# Tuning an antibody Fv against a Lichtheimia glutaredoxin-like protein

The starting design was an antibody Fv modelled against a glutaredoxin-like protein from Lichtheimia.

Target sequence: MASRAITLTLFSSSTCSLCTTAKDAILKVQKHYPFQLSVVDIHKPECPKEFADKYIFDIPVVHLNDQFLTQHRVKEDKLLDALKKYAATGVVNKIPS

Starting design: VH: QVQLVQSGAEVKKPGSSVKVSCKASGGTFNSFATSWVRQAPGQGLEWMGWIDSLSGRANYAQKFQGRVIITADESSNTAYMELNSLKSEDTAVYYCAKIYMIYYYFDDEEHTKFNEIWGQGTMVTVSS VL: DIVLTQTPLSLPVSLGDQASISCRSSQSLEDDEGFTRLHWYLQKPGQSPKLLIYKVSNRASGVPDRFSGSGSGTDFTLKISRVEAEDLGVYFCSQMRGFKGATFGAGTKLELK

Binder residues are marked HC (heavy chain) or LC (light chain), and unmarked residues are the target's. Numbering is sequential along each chain. All structures and binding changes were predicted computationally, and none was confirmed by measurement.

HC A33, HC W50, HC I99 and LC M96 surrounded the target's F57. CDR-H2 lay against H43 and I56, while CDR-H3 reached L18, R73 and K75. The light chain met K54, Y55, D58 and F68.

## 1. HC D52Y + LC E33M

HC D52, in CDR-H2, hydrogen-bonded to H43 and touched I56. LC E33, in CDR-L1, paired with K54, hydrogen-bonded to Y55 and K94, and touched F68. The variant was predicted to weaken binding. It yielded no reliable pose, and the loss could not be assigned to either mutation.

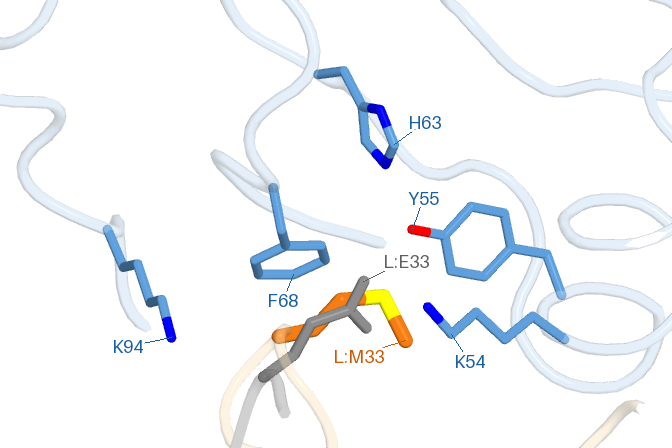
LC E33M near K54, Y55 and F68, with the old side chain gray, the new one orange and target residues blue. Each close-up shows one of several predicted models, with close polar atoms joined by dashes; only those that persist from model to model count as bonds in the text.

## 2. LC E33Y + LC F99K

LC E33 made the contacts just described, and LC F99, in CDR-L3, lay against helical D53 and I56. Predicted affinity was about the same. The tyrosine rested on K54 and F68, while the lysine found no lasting partner. The pose shifted, and new heavy-chain hydrogen bonds may have compensated.

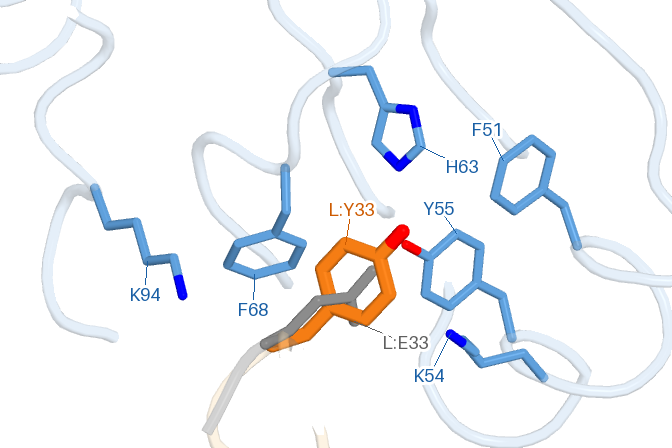
LC E33Y beside K54, Y55 and F68.

## 3. LC R37H

LC R37, in CDR-L1, formed a salt bridge with D58. The mutation was computed to be neutral. Histidine made no consistent contact, suggesting that this bridge was dispensable, perhaps because LC K55 also paired with D58.

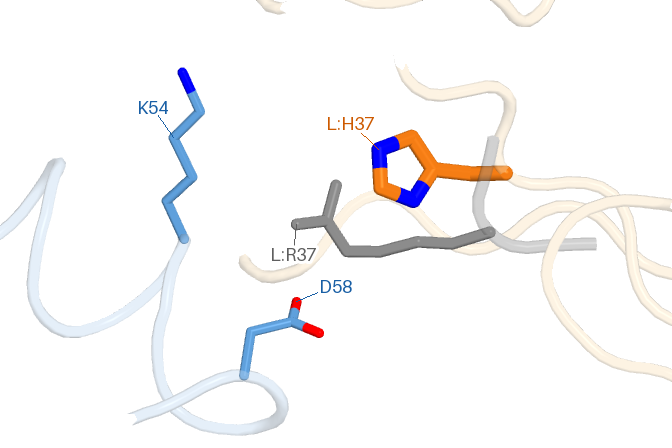
LC R37H near K54 and D58.

## 4. HC R57Y + LC R37E

HC R57, in CDR-H2, paired with D53 near the like-charged K49, and LC R37 paired with D58. Predicted affinity was far lower. No dependable pose emerged. Glutamate may have been repelled by D58, but its effect was not separated from the tyrosine's.

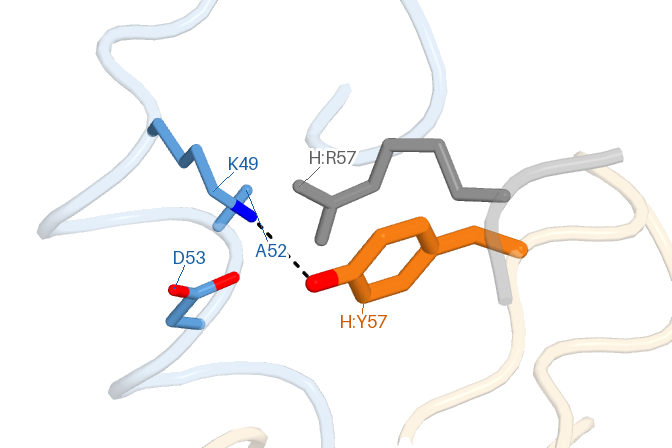
HC R57Y near K49 and D53.

## 5. HC E109V

HC E109, in CDR-H3, formed a salt bridge with K75. Predicted binding hardly changed. Valine had no stable partner, so the bridge probably contributed little, as is common when water competes for charged groups.

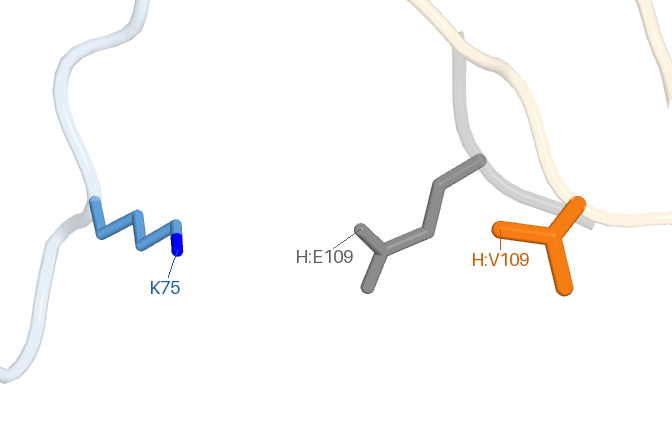
HC E109V near K75.

## 6. HC W50R

HC W50, in CDR-H2, lay against F57. The variant was computed to be neutral. Arginine kept that contact, plausibly because its flat, charged tip also suits aromatic rings. Around D53, some polar contacts were lost and another was gained.

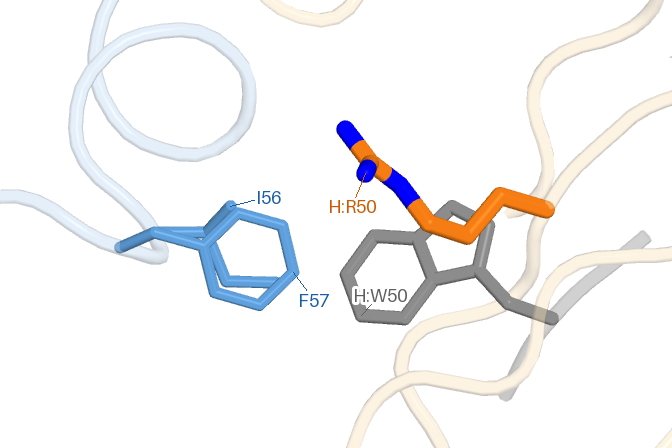
HC W50R beside I56 and F57.

## 7. HC L54I + HC E110L

HC L54, in CDR-H2, touched T15 and H43. HC E110, in CDR-H3, met R73 through packing, a salt bridge and a backbone hydrogen bond. The pair was predicted to strengthen binding and became the best design so far. Isoleucine retained H43, and leucine spanned L18 and R73. Covering greasy L18 may have outweighed the lost bridge, though neither mutation was tested alone.

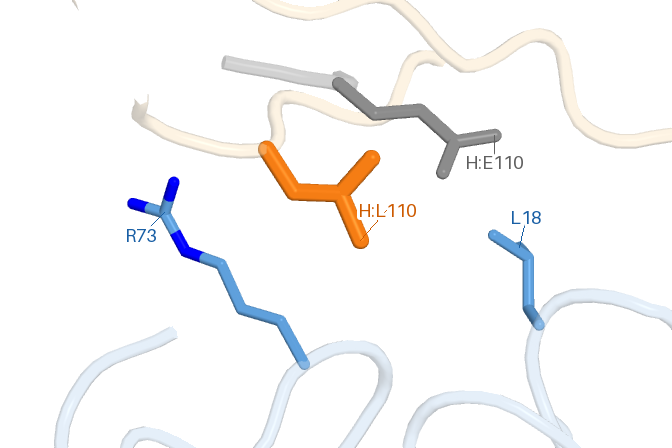
HC E110L beside L18 and R73.

## 8. HC I54G

The newly installed HC I54 rested on H43. Replacing it with glycine was computed to be unfavorable. Glycine only grazed H43, and its neighbors' new backbone contacts apparently could not replace a hydrophobic side chain.

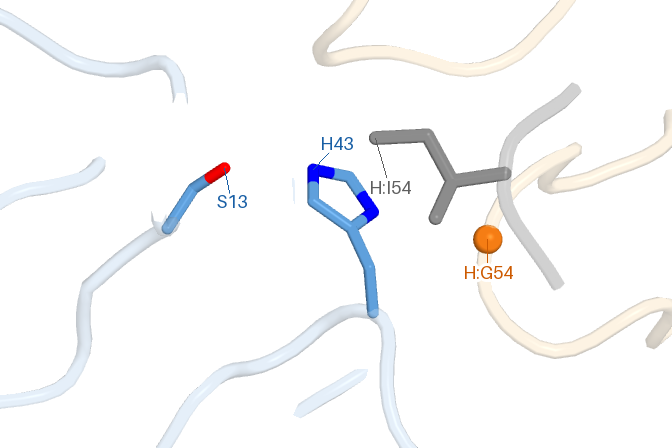
HC I54G near S13 and H43.

## 9. HC S55L

HC S55, in CDR-H2, lightly brushed H43. Leucine here was predicted to weaken binding greatly. The complex had no trustworthy pose. The loop may need a small or polar residue at this position, even one that makes little contact.

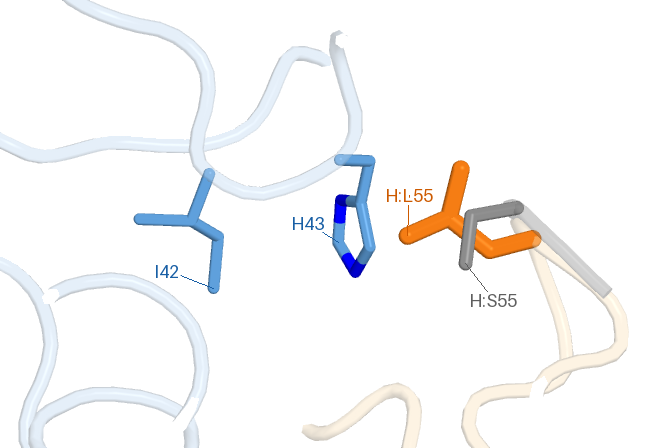
HC S55L near I42 and H43.

## 10. HC L110W

HC L110 lay across L18 and R73. Predicted affinity stayed about level, and leucine was kept. Tryptophan exchanged that packing for a backbone hydrogen bond to R73. New contacts elsewhere, with T15 and C16, may have balanced the loss.

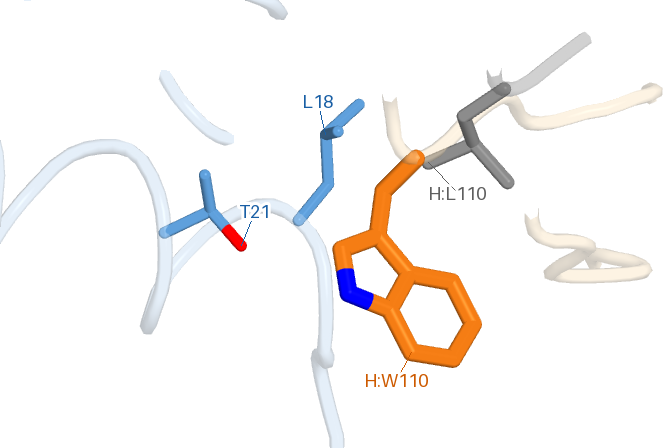
HC L110W near L18 and T21, with the old binder overlaid on the new pose.

## 11. HC D52A

HC D52 still hydrogen-bonded to H43 and touched I56. Alanine was computed to be strongly unfavorable. No reliable pose remained. Because this mutation stood alone, it suggested that the aspartate's carboxylate helped anchor CDR-H2.

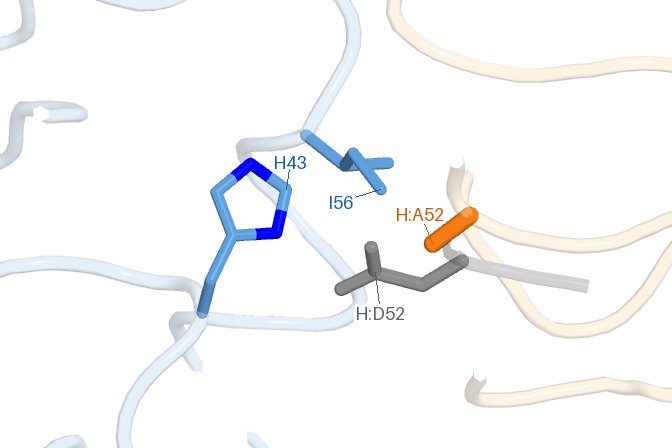
HC D52A near H43 and I56.

## 12. HC A33S

HC A33, in CDR-H1, sat against F57. With serine, predicted affinity was lower. The contact persisted, so the contact pattern did not explain the loss. Burying a hydroxyl beside the ring may have been costly.

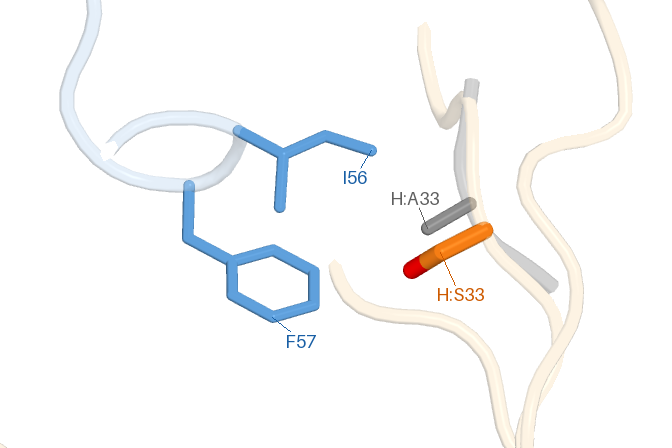
HC A33S beside I56 and F57.

## 13. HC E109R

HC E109 paired with K75. Reversing its charge was predicted to weaken binding. Arginine landed near the positive R73. Since valine had been tolerated, repulsion was a likelier cause than the missing bridge.

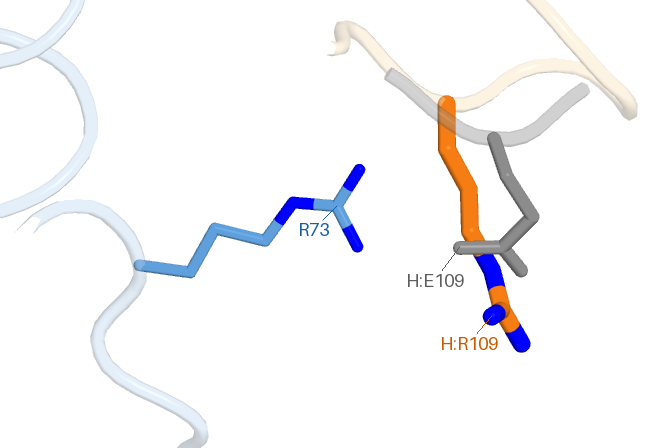
HC E109R near R73, with the old binder overlaid on the new pose.

## 14. HC F32L

HC F32, in CDR-H1, now touched T15 and H43. Leucine was computed to be favorable and joined the best design so far. It contacted I56 and F57 instead, suggesting that the smaller, branched side chain fitted this hydrophobic patch better. HC N59 also gained a hydrogen bond to D53.

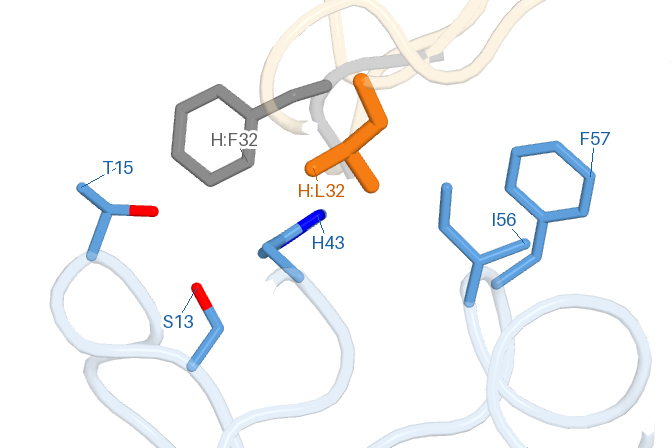
HC F32L among T15, H43, I56 and F57.

## 15. HC L32M + HC Y103M

HC L32 touched I56 and F57, while HC Y103, in CDR-H3, covered helical S17 and L18. Predicted affinity fell sharply. The pose shifted, HC M32 lost regular contact, and HC M103 kept only L18. Flexible methionines may have filled these sites poorly, but either mutation could have been responsible.

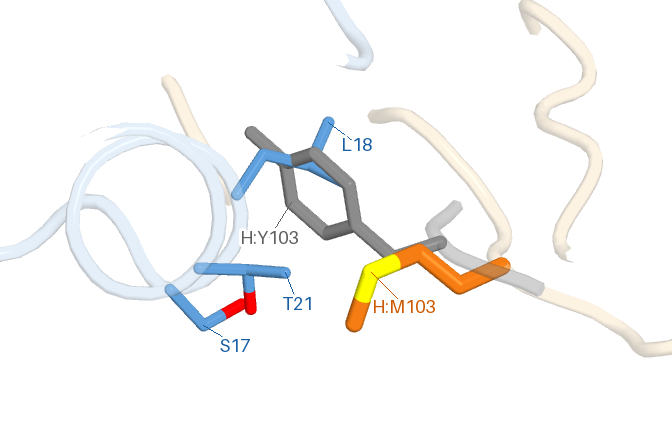
HC Y103M near S17, L18 and T21, with the old binder overlaid on the new pose.

## 16. HC T112K

HC T112, in CDR-H3, touched L18. Lysine was predicted to strengthen binding and was carried forward. It lay along L18 and H72 and hydrogen-bonded to the backbone of I59. Its length probably let it combine hydrocarbon packing with a polar contact beyond threonine's reach.

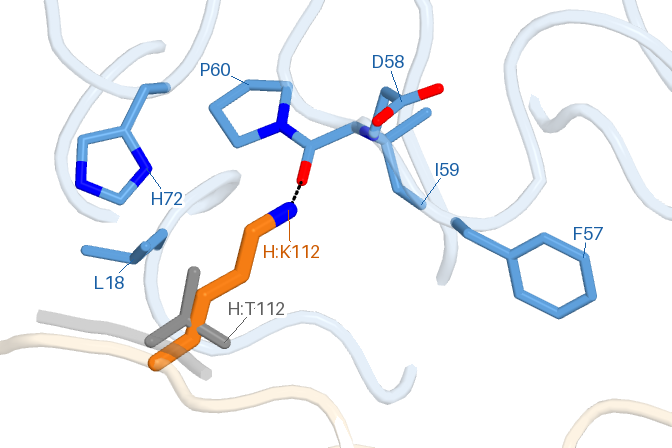
HC T112K among L18, I59 and H72.

## 17. HC D52F

HC D52 retained its contacts with H43 and I56. Predicted affinity was much lower with phenylalanine. The ring touched I56 but lost the H43 hydrogen bond, and HC W50 and HC N59 lost contacts too. As with alanine, a nonpolar group apparently could not replace the carboxylate.

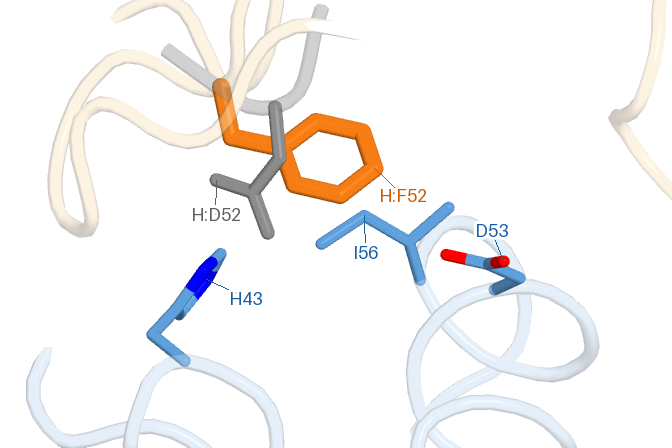
HC D52F near H43, D53 and I56.

## 18. HC I99E

HC I99, in CDR-H3, lay against F57. The mutation was computed to be neutral and was not kept. Glutamate still touched the ring, perhaps through its methylene groups. The contacts did not reveal why its charge was tolerated.

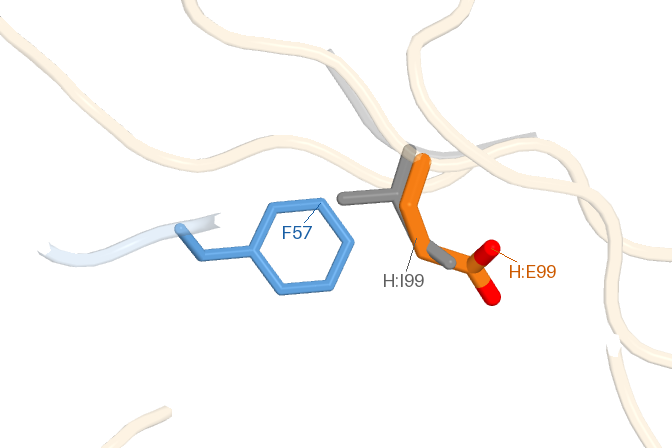
HC I99E beside F57.

## What this target wants from a binder

The best design overall was variant 16, carrying HC F32L + HC L54I + HC E110L + HC T112K. Its predicted affinity was far higher than the starting design's, and its interface was modelled with moderate confidence.

Final design: VH: QVQLVQSGAEVKKPGSSVKVSCKASGGTFNSLATSWVRQAPGQGLEWMGWIDSISGRANYAQKFQGRVIITADESSNTAYMELNSLKSEDTAVYYCAKIYMIYYYFDDELHKKFNEIWGQGTMVTVSS VL: DIVLTQTPLSLPVSLGDQASISCRSSQSLEDDEGFTRLHWYLQKPGQSPKLLIYKVSNRASGVPDRFSGSGSGTDFTLKISRVEAEDLGVYFCSQMRGFKGATFGAGTKLELK

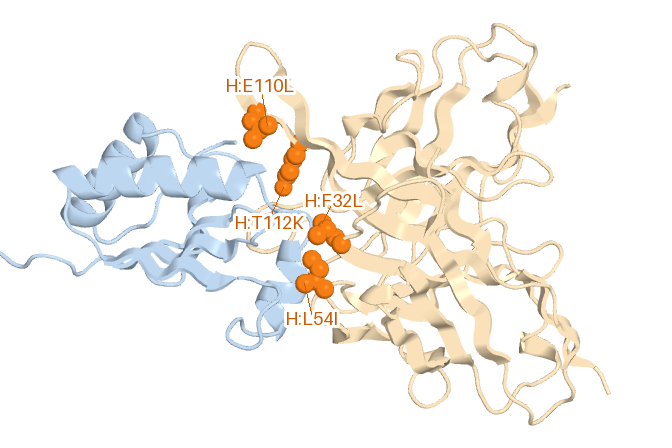
The whole final complex, with the target pale blue, the binder pale orange and side chains changed from the start as orange spheres.

The predictions favored compact nonpolar residues against F57, namely HC L32 and HC A33, although HC 50 and HC 99 tolerated charged replacements. At H43, they favored a hydrogen-bonding aspartate at HC 52, a branched hydrophobic residue at HC 54 and the small serine at HC 55. Around L18, they favored a long lysine at HC 112 reaching the I59 backbone. HC Y103 and HC L110 also covered this patch, but their individual value was less certain.

The light chain, unchanged throughout the successive best designs, met K54, Y55, D58 and F68. The salt bridges from LC R37 and HC E109 each appeared dispensable. The predictions argued against replacing HC D52 with a nonpolar residue, stripping HC 54 to glycine, adding bulk at HC 55, adding a hydroxyl at HC 33, or placing positive charge at HC 109 beside the target's R73.